The surface this nanobody covers is mostly helical, with exposed hydrophobic and aromatic side chains set among lysines. It belongs to a tRNA methyltransferase from Bacillaceae, of which the sequence here may be a single domain. All structures and binding effects described below are computed predictions, not measurements.

Target sequence: MGIFKQIVNNKINRMSVKELLKYSKKYDVSLTDTQAATLVNIMKEKKVDIFNVEERKELIKKIARVTDQQTARKINQLIQELIAK

Starting nanobody (VHH, 124 residues): EVQLLESGGGEVQPGGSLRLSCAASGFLLDLFAMSWYRQAPGKQREWVSTIFGSSFIKYAESVKGRFTISRDNAKNTLYLQMSSLRAEDTAVYYCARVRAYDEEAAYTGENAVWGQGTLVTVKP

The two are predicted to dock like this:
Amino acid sequence: MGIFKQIVNNKINRMSVKELLKYSKKYDVSLTDTQAATLVNIMKEKKVDIFNVEERKELIKKIARVTDQQTARKINQLIQELIAK
Amino acid sequence: EVQLLESGGGEVQPGGSLRLSCAASGFLLDLFAMSWYRQAPGKQREWVSTIFGSSFIKYAESVKGRFTISRDNAKNTLYLQMSSLRAEDTAVYYCARVRAYDEEAAYTGENAVWGQGTLVTVKP
């Protein structure tokens, strides 16, 4: 029984630049167009299982490098809310 | 703040149709599993339908073929199109955001965020 996890992972990994910018604005996360494009390319190169702790931690580190630690912390909080039971 | 606000309930004749709406605020509903439930007078609340992503849509057997769940992501609104209504469909209908990442929680409504409900009355 992993259909809901599969749906979440597919959503995260297939997000377009346009969608990422839309979500970032809705959740008050500051991303430039260049940052969004870089993050989308990172996701295209290696898919992430957001429910795997080690893979999620590595994604957050990459987000921090592309943006900053404050932005990465906020994105991490949003991801935690998405996957929390 | 997360809020769900149902509307569209009312009185209808048997065989009639209604469309229920659930306006979501405080979150993007296309990122979550969303469900409809109903509670008839004197009965326990029962699951009606769940939508999650583009590929997961399920219905309770009692409403299959008559009800259609959908959403409009631009309006952040969940819908339930009800047709061929029967007296036994009379209930308060609730929309809910299901937070669990397994299908079983969608059926039980455990840890869901609930709306206030909208009354649907199908005249006998």

Numbering runs sequentially along each chain and follows no antibody scheme. In the starting design, CDR1 residue L28 lies against target Y23, K26 and Y27, while binder D30 and L31 meet target K11 and Y23, and binder F32 rests on target L82. Binder A33, F52, F56 and A106 gather around target F4, and Y101 of CDR3 reaches target K5, F51 and I83. Each variant is made from the reference, meaning the best design so far, and compared with it.

In the D30F variant, predicted recognition of the target is poorer than in the reference. The CDR1 aspartate forms a salt bridge with target K11 and a hydrogen bond with target Y23. Phenylalanine can supply neither, which may be why the variant cannot be placed reliably on the target.

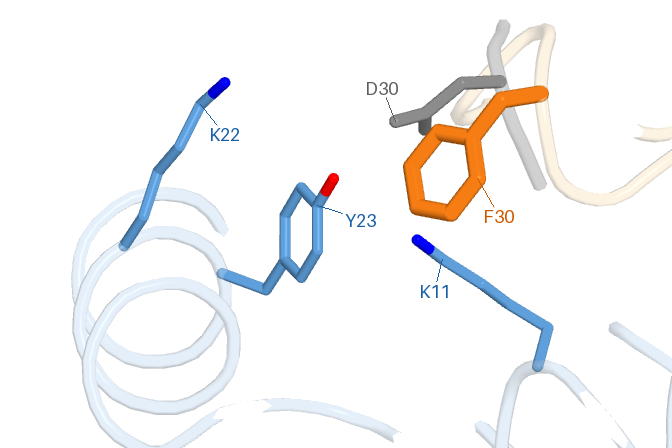
D30F beside target K11, K22 and Y23, with the old side chain in gray, the new one in orange and target residues in blue. Throughout, dashed lines are the polar contacts of just the one model drawn; the discussion ignores those that don't recur across predictions.

Relative to the reference, Y107R is predicted to bind about the same. Neither tyrosine nor arginine keeps a consistent contact with the target from this CDR3 position, so the added charge seems to have little to act on. Y107 stays.

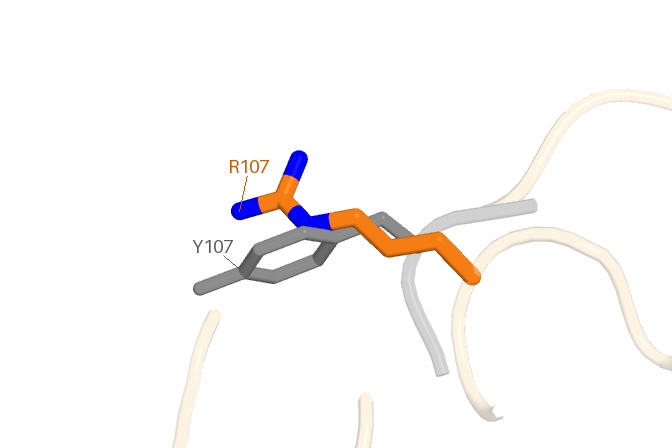
Y107R, with no target residue near enough to be drawn.

The E103D replacement is roughly neutral with respect to computed affinity. Glutamate at this CDR3 position only grazes target I3 and F4, whereas the shorter aspartate settles against them. The closer contact, made with the same charge, brings no evident benefit, and E103 is retained.

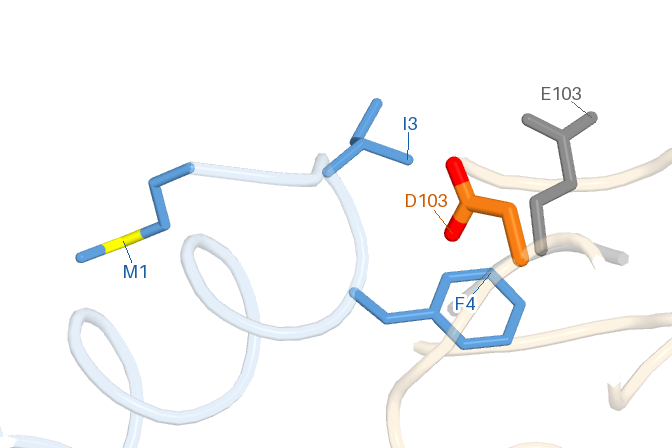
E103D with target M1, I3 and F4.

The modelled interaction made by the F52V variant loses strength against the reference. In CDR2, F52 covers a hydrophobic patch formed by target F4, I7 and V8. Valine is also nonpolar but probably too short to span that patch, and the variant has no well-defined binding position.

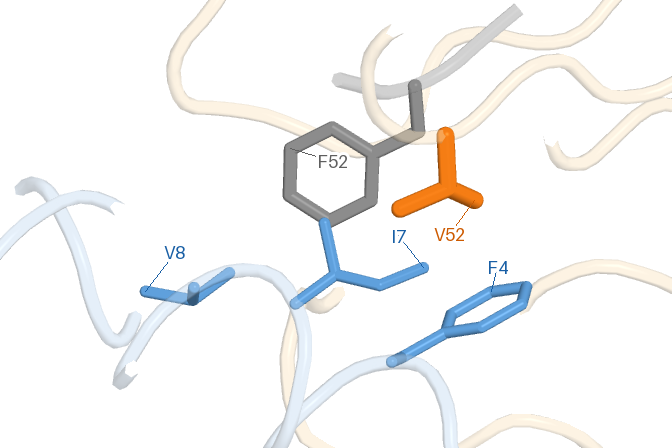
F52V with target F4, I7 and V8.

In the F56M variant, recognition of the target is expected to be poorer than in the reference. The ring of F56, also in CDR2, lies against target I3 and F4, but with methionine the arrangement of the complex is uncertain. A flexible chain may be a poor substitute for a flat, rigid face here.

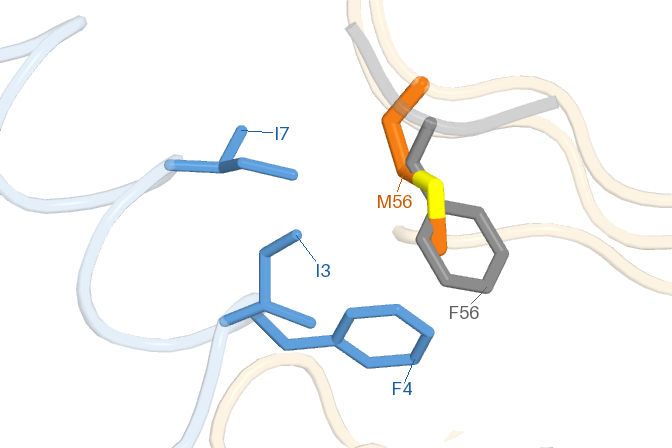
F56M with target I3, F4 and I7.

Relative to the reference, F27L is predicted to bind about equally well. Both side chains merely brush target Y27 from CDR1. A salt bridge appears elsewhere, between binder R99 and target E81, but there is no net gain and the replacement is not kept.

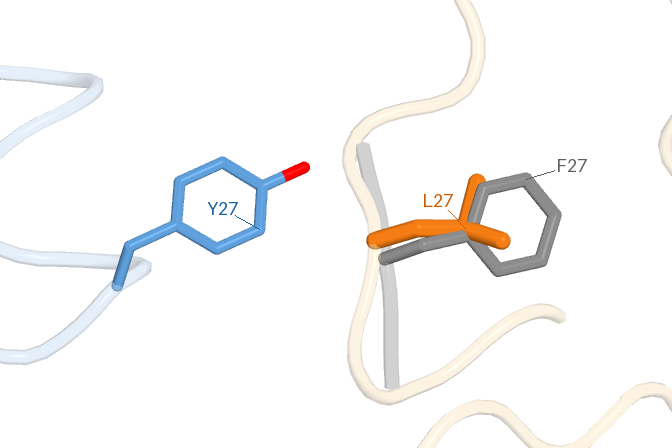
Binder F27L with target Y27.

The R99Q replacement enhances predicted affinity for the target. Arginine at this CDR3 position makes only glancing contact with target E81, A84 and K85, while glutamine rests against K85. Removing a positive charge beside that lysine plausibly lets the loop sit closer. The R99Q variant becomes the reference.

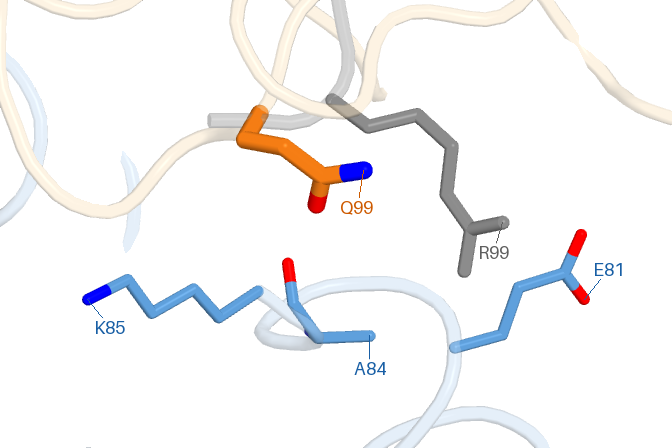
R99Q with target E81, A84 and K85.

The computed interaction made by the D30M variant loses a great deal of strength against the new reference. Here binder D30 pairs with both K11 and K22 of the target and hydrogen-bonds to its Y23. With methionine, no dependable binding position emerges. As with phenylalanine, the likely cost is the loss of a carboxylate suited to these lysines and the tyrosine hydroxyl.

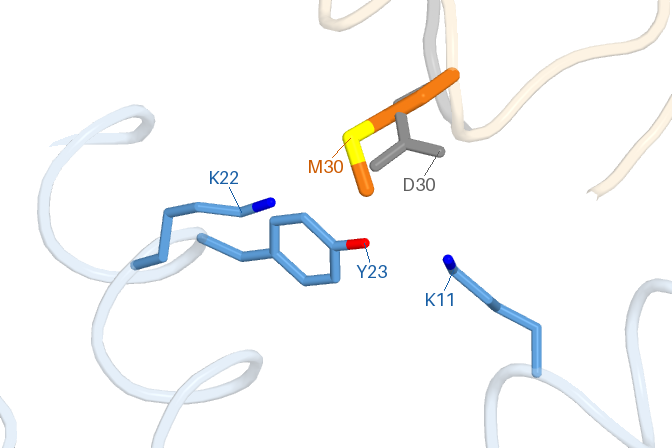
D30M laid onto the earlier design's pose, with target K11, K22 and Y23.

In the R97N variant, modelled recognition of the target is far poorer than in the reference. R97 in CDR3 forms a salt bridge with target E81. Asparagine is neutral and much shorter, and the variant's placement is uncertain, suggesting that this charge pair helps hold the loop against the target's last helix.

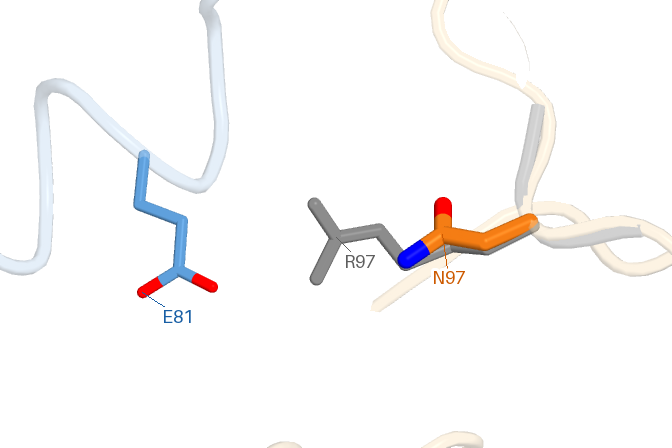
R97N laid onto the earlier design's pose, with target E81.

Relative to the reference, F52L is predicted to bind far worse. The fit of phenylalanine against target F4, I7 and V8 gives way to a complex that cannot be modelled reliably. Since both leucine and valine fall short, hydrophobicity alone appears insufficient, and the breadth or aromatic character of the ring probably matters.

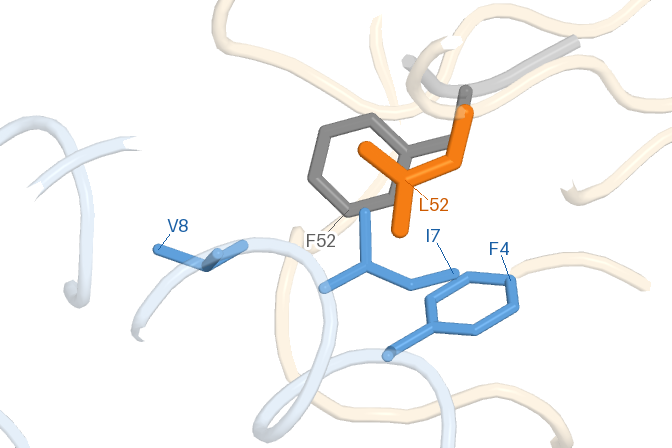
F52L with target F4, I7 and V8.

The F27L replacement, now made alongside Q99, reduces predicted affinity for the target. Binder F27 lightly contacts target Y27 and E81. Leucine keeps only the touch on Y27, and the salt bridge from binder R97 to target E81 disappears. The same replacement may be neutral in the starting design because R99 is available there to pair with the glutamate, a reminder that an effect can depend on the surrounding sequence.

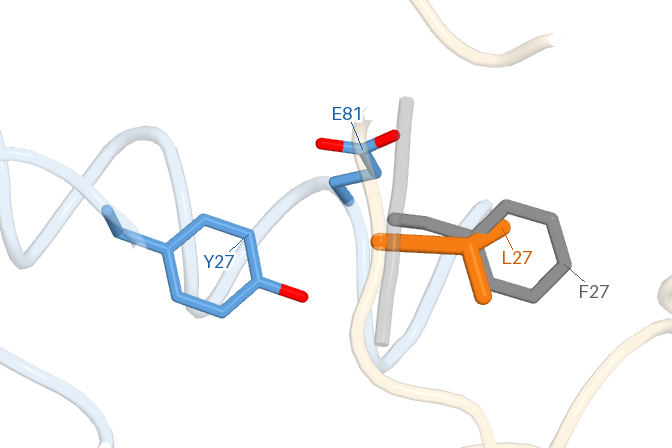
Binder F27L with target Y27 and E81.

The modelled interaction made by the F32E variant is much weaker than that of the reference. F32 in CDR1 sits against target E81 and L82, whereas the variant has no clear placement. Glutamate would remove a nonpolar surface from the leucine and bring a negative charge close to another, and either could contribute.

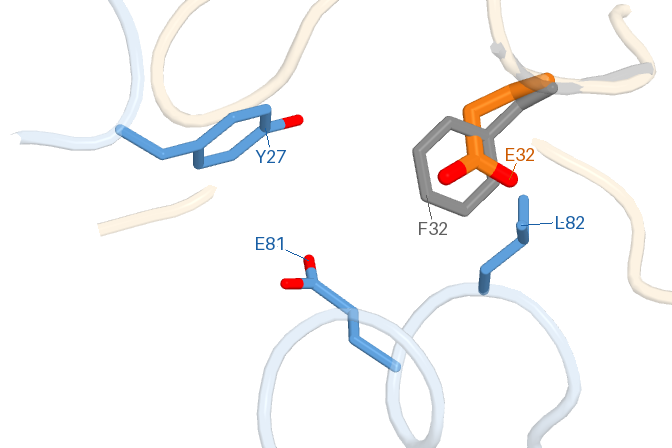
F32E laid onto the earlier design's pose, with target Y27, E81 and L82.

In the F32M variant, predicted recognition is far poorer than in the reference. The ring's contact with target E81 and L82 again gives way to an uncertain complex. Methionine adds no charge, so the simplest reading of both variants is that this site needs the shape of the phenyl ring.

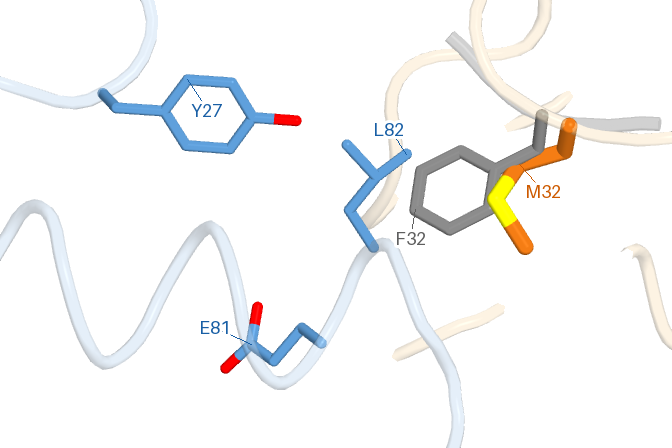
F32M with target Y27, E81 and L82.

Relative to the reference, F56V is expected to bind worse. Binder F56 here covers target I3, F4 and I7, and with valine the binding position is unresolved. Neither a short branched side chain nor the longer methionine seems to reproduce the broad contact of the ring.

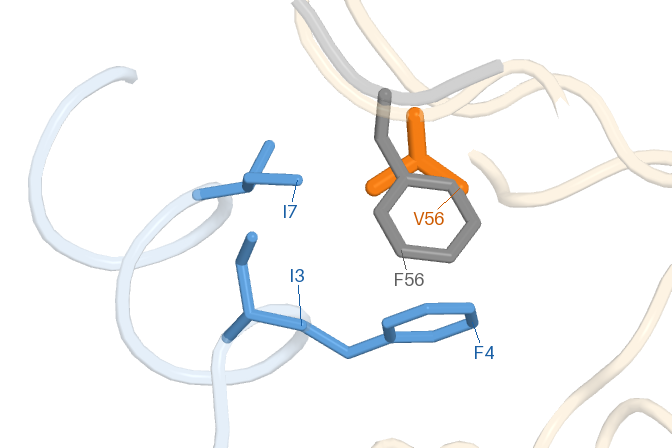
F56V with target I3, F4 and I7.

The E103F replacement greatly reduces computed affinity for the target. In this reference, binder E103 lies against target I3 and F4. Those neighbours might seem to suit phenylalanine, yet the variant cannot be positioned with confidence. The contacts do not explain the loss, although the tolerance of aspartate hints that modest size or negative charge matters.

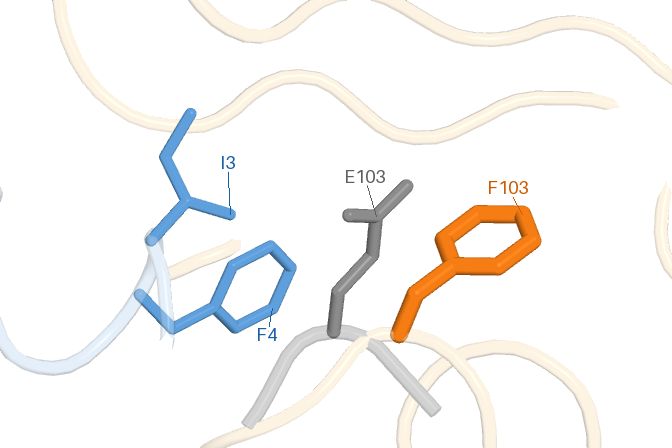
E103F with target I3 and F4.

The predicted interaction made by the Q99S variant gains a great deal of strength over the reference. Serine keeps glutamine's contact with target K85 and adds a hydrogen bond to the backbone of target A84. Elsewhere, binder R97 closes against target E81, and binder N111 hydrogen-bonds to the backbone of target K85. A small polar side chain probably lets CDR3 fit more snugly around the end of the target chain. This variant becomes the reference.

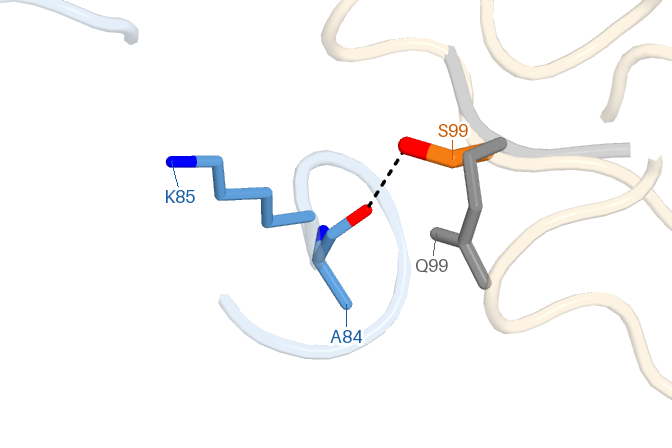
Q99S with target A84 and K85.

In the F27W variant, computed recognition of the target is far poorer than in the reference. Where phenylalanine only skims target Y27 and E81, tryptophan presses against Y27, L78 and E81 and hydrogen-bonds to the glutamate. Binder R97, however, loses its close packing with that same residue. The larger ring may crowd a more valuable interaction, so added contact need not mean a better design.

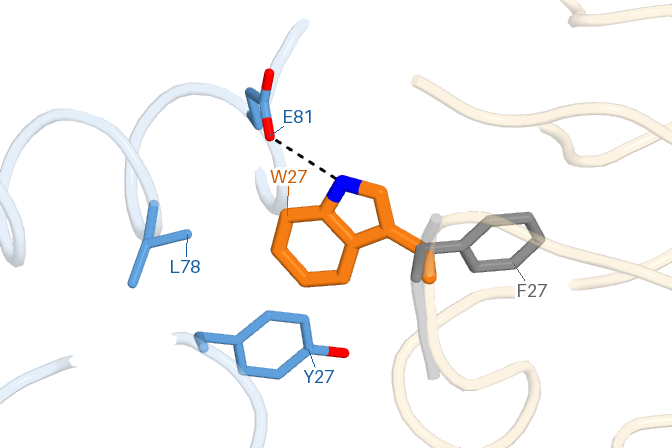
Binder F27W with target Y27, L78 and E81.

Relative to the reference, L28A is predicted to bind better. Alanine preserves leucine's contacts with target Y23, K26 and Y27, including the backbone hydrogen bond to Y27. Nearby, binder D30 settles against target Y23 and makes a salt bridge with target K22 that the Q99S reference lacks. Trimming the side chain may give CDR1 room to seat itself better, and the replacement is kept.

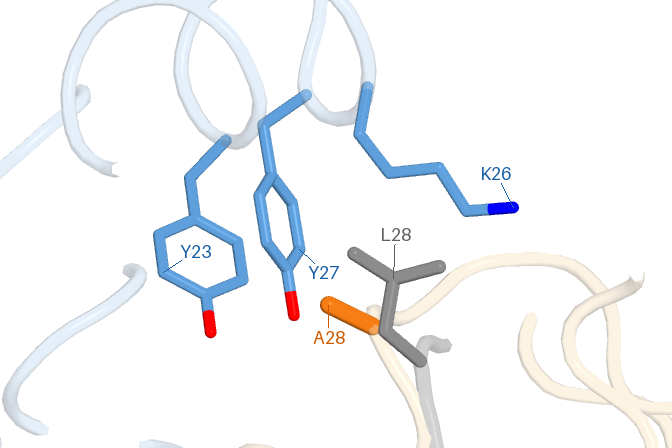
L28A with target Y23, K26 and Y27.

The best design overall carries L28A and R99S, the latter reached by way of glutamine. It is predicted to bind far better than the starting nanobody, and its interface is modelled with confidence.

Final sequence: EVQLLESGGGEVQPGGSLRLSCAASGFALDLFAMSWYRQAPGKQREWVSTIFGSSFIKYAESVKGRFTISRDNAKNTLYLQMSSLRAEDTAVYYCARVSAYDEEAAYTGENAVWGQGTLVTVKP

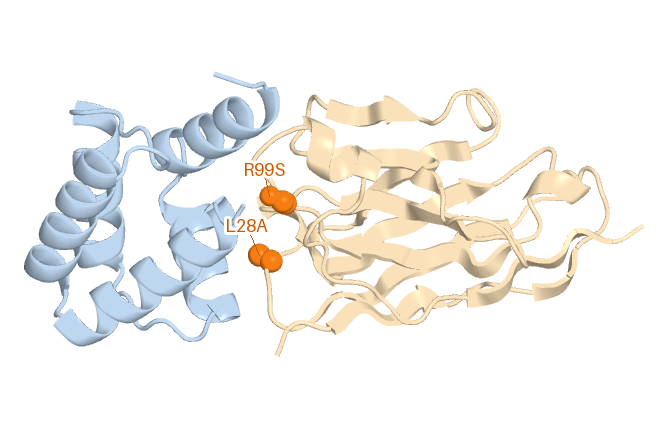
The whole final complex, with the target in pale blue, the binder in pale orange and the side chains that differ from the start as orange spheres.

The predictions favor a binder that meets this target's hydrophobic patches with aromatic rings: F52 against target F4, I7 and V8, F56 against target I3 and F4, and F32 against target E81 and L82. Every non-aromatic replacement tried at these positions fares worse, even when it is hydrophobic. Binder L31, A33, Y101, A106 and N111 also line the final interface, but no variant tests their preferences.

Around the rings, the predictions favor complementary charges. Binder position 30 suits an aspartate, which hydrogen-bonds to target Y23 and pairs with a nearby lysine, K22 in the final design. Position 97 suits an arginine facing target E81. Small side chains do best at binder positions 28 and 99, where alanine keeps the CDR1 contacts with less bulk and serine reaches the backbone of target A84.

The changes to avoid, on these predictions, are a hydrophobic residue at binder position 30, loss of the charge at 97, a long basic side chain at 99 and a phenyl ring at 103. Binder position 27 is best left as phenylalanine, since both a smaller and a larger side chain can disturb the contact between binder R97 and target E81.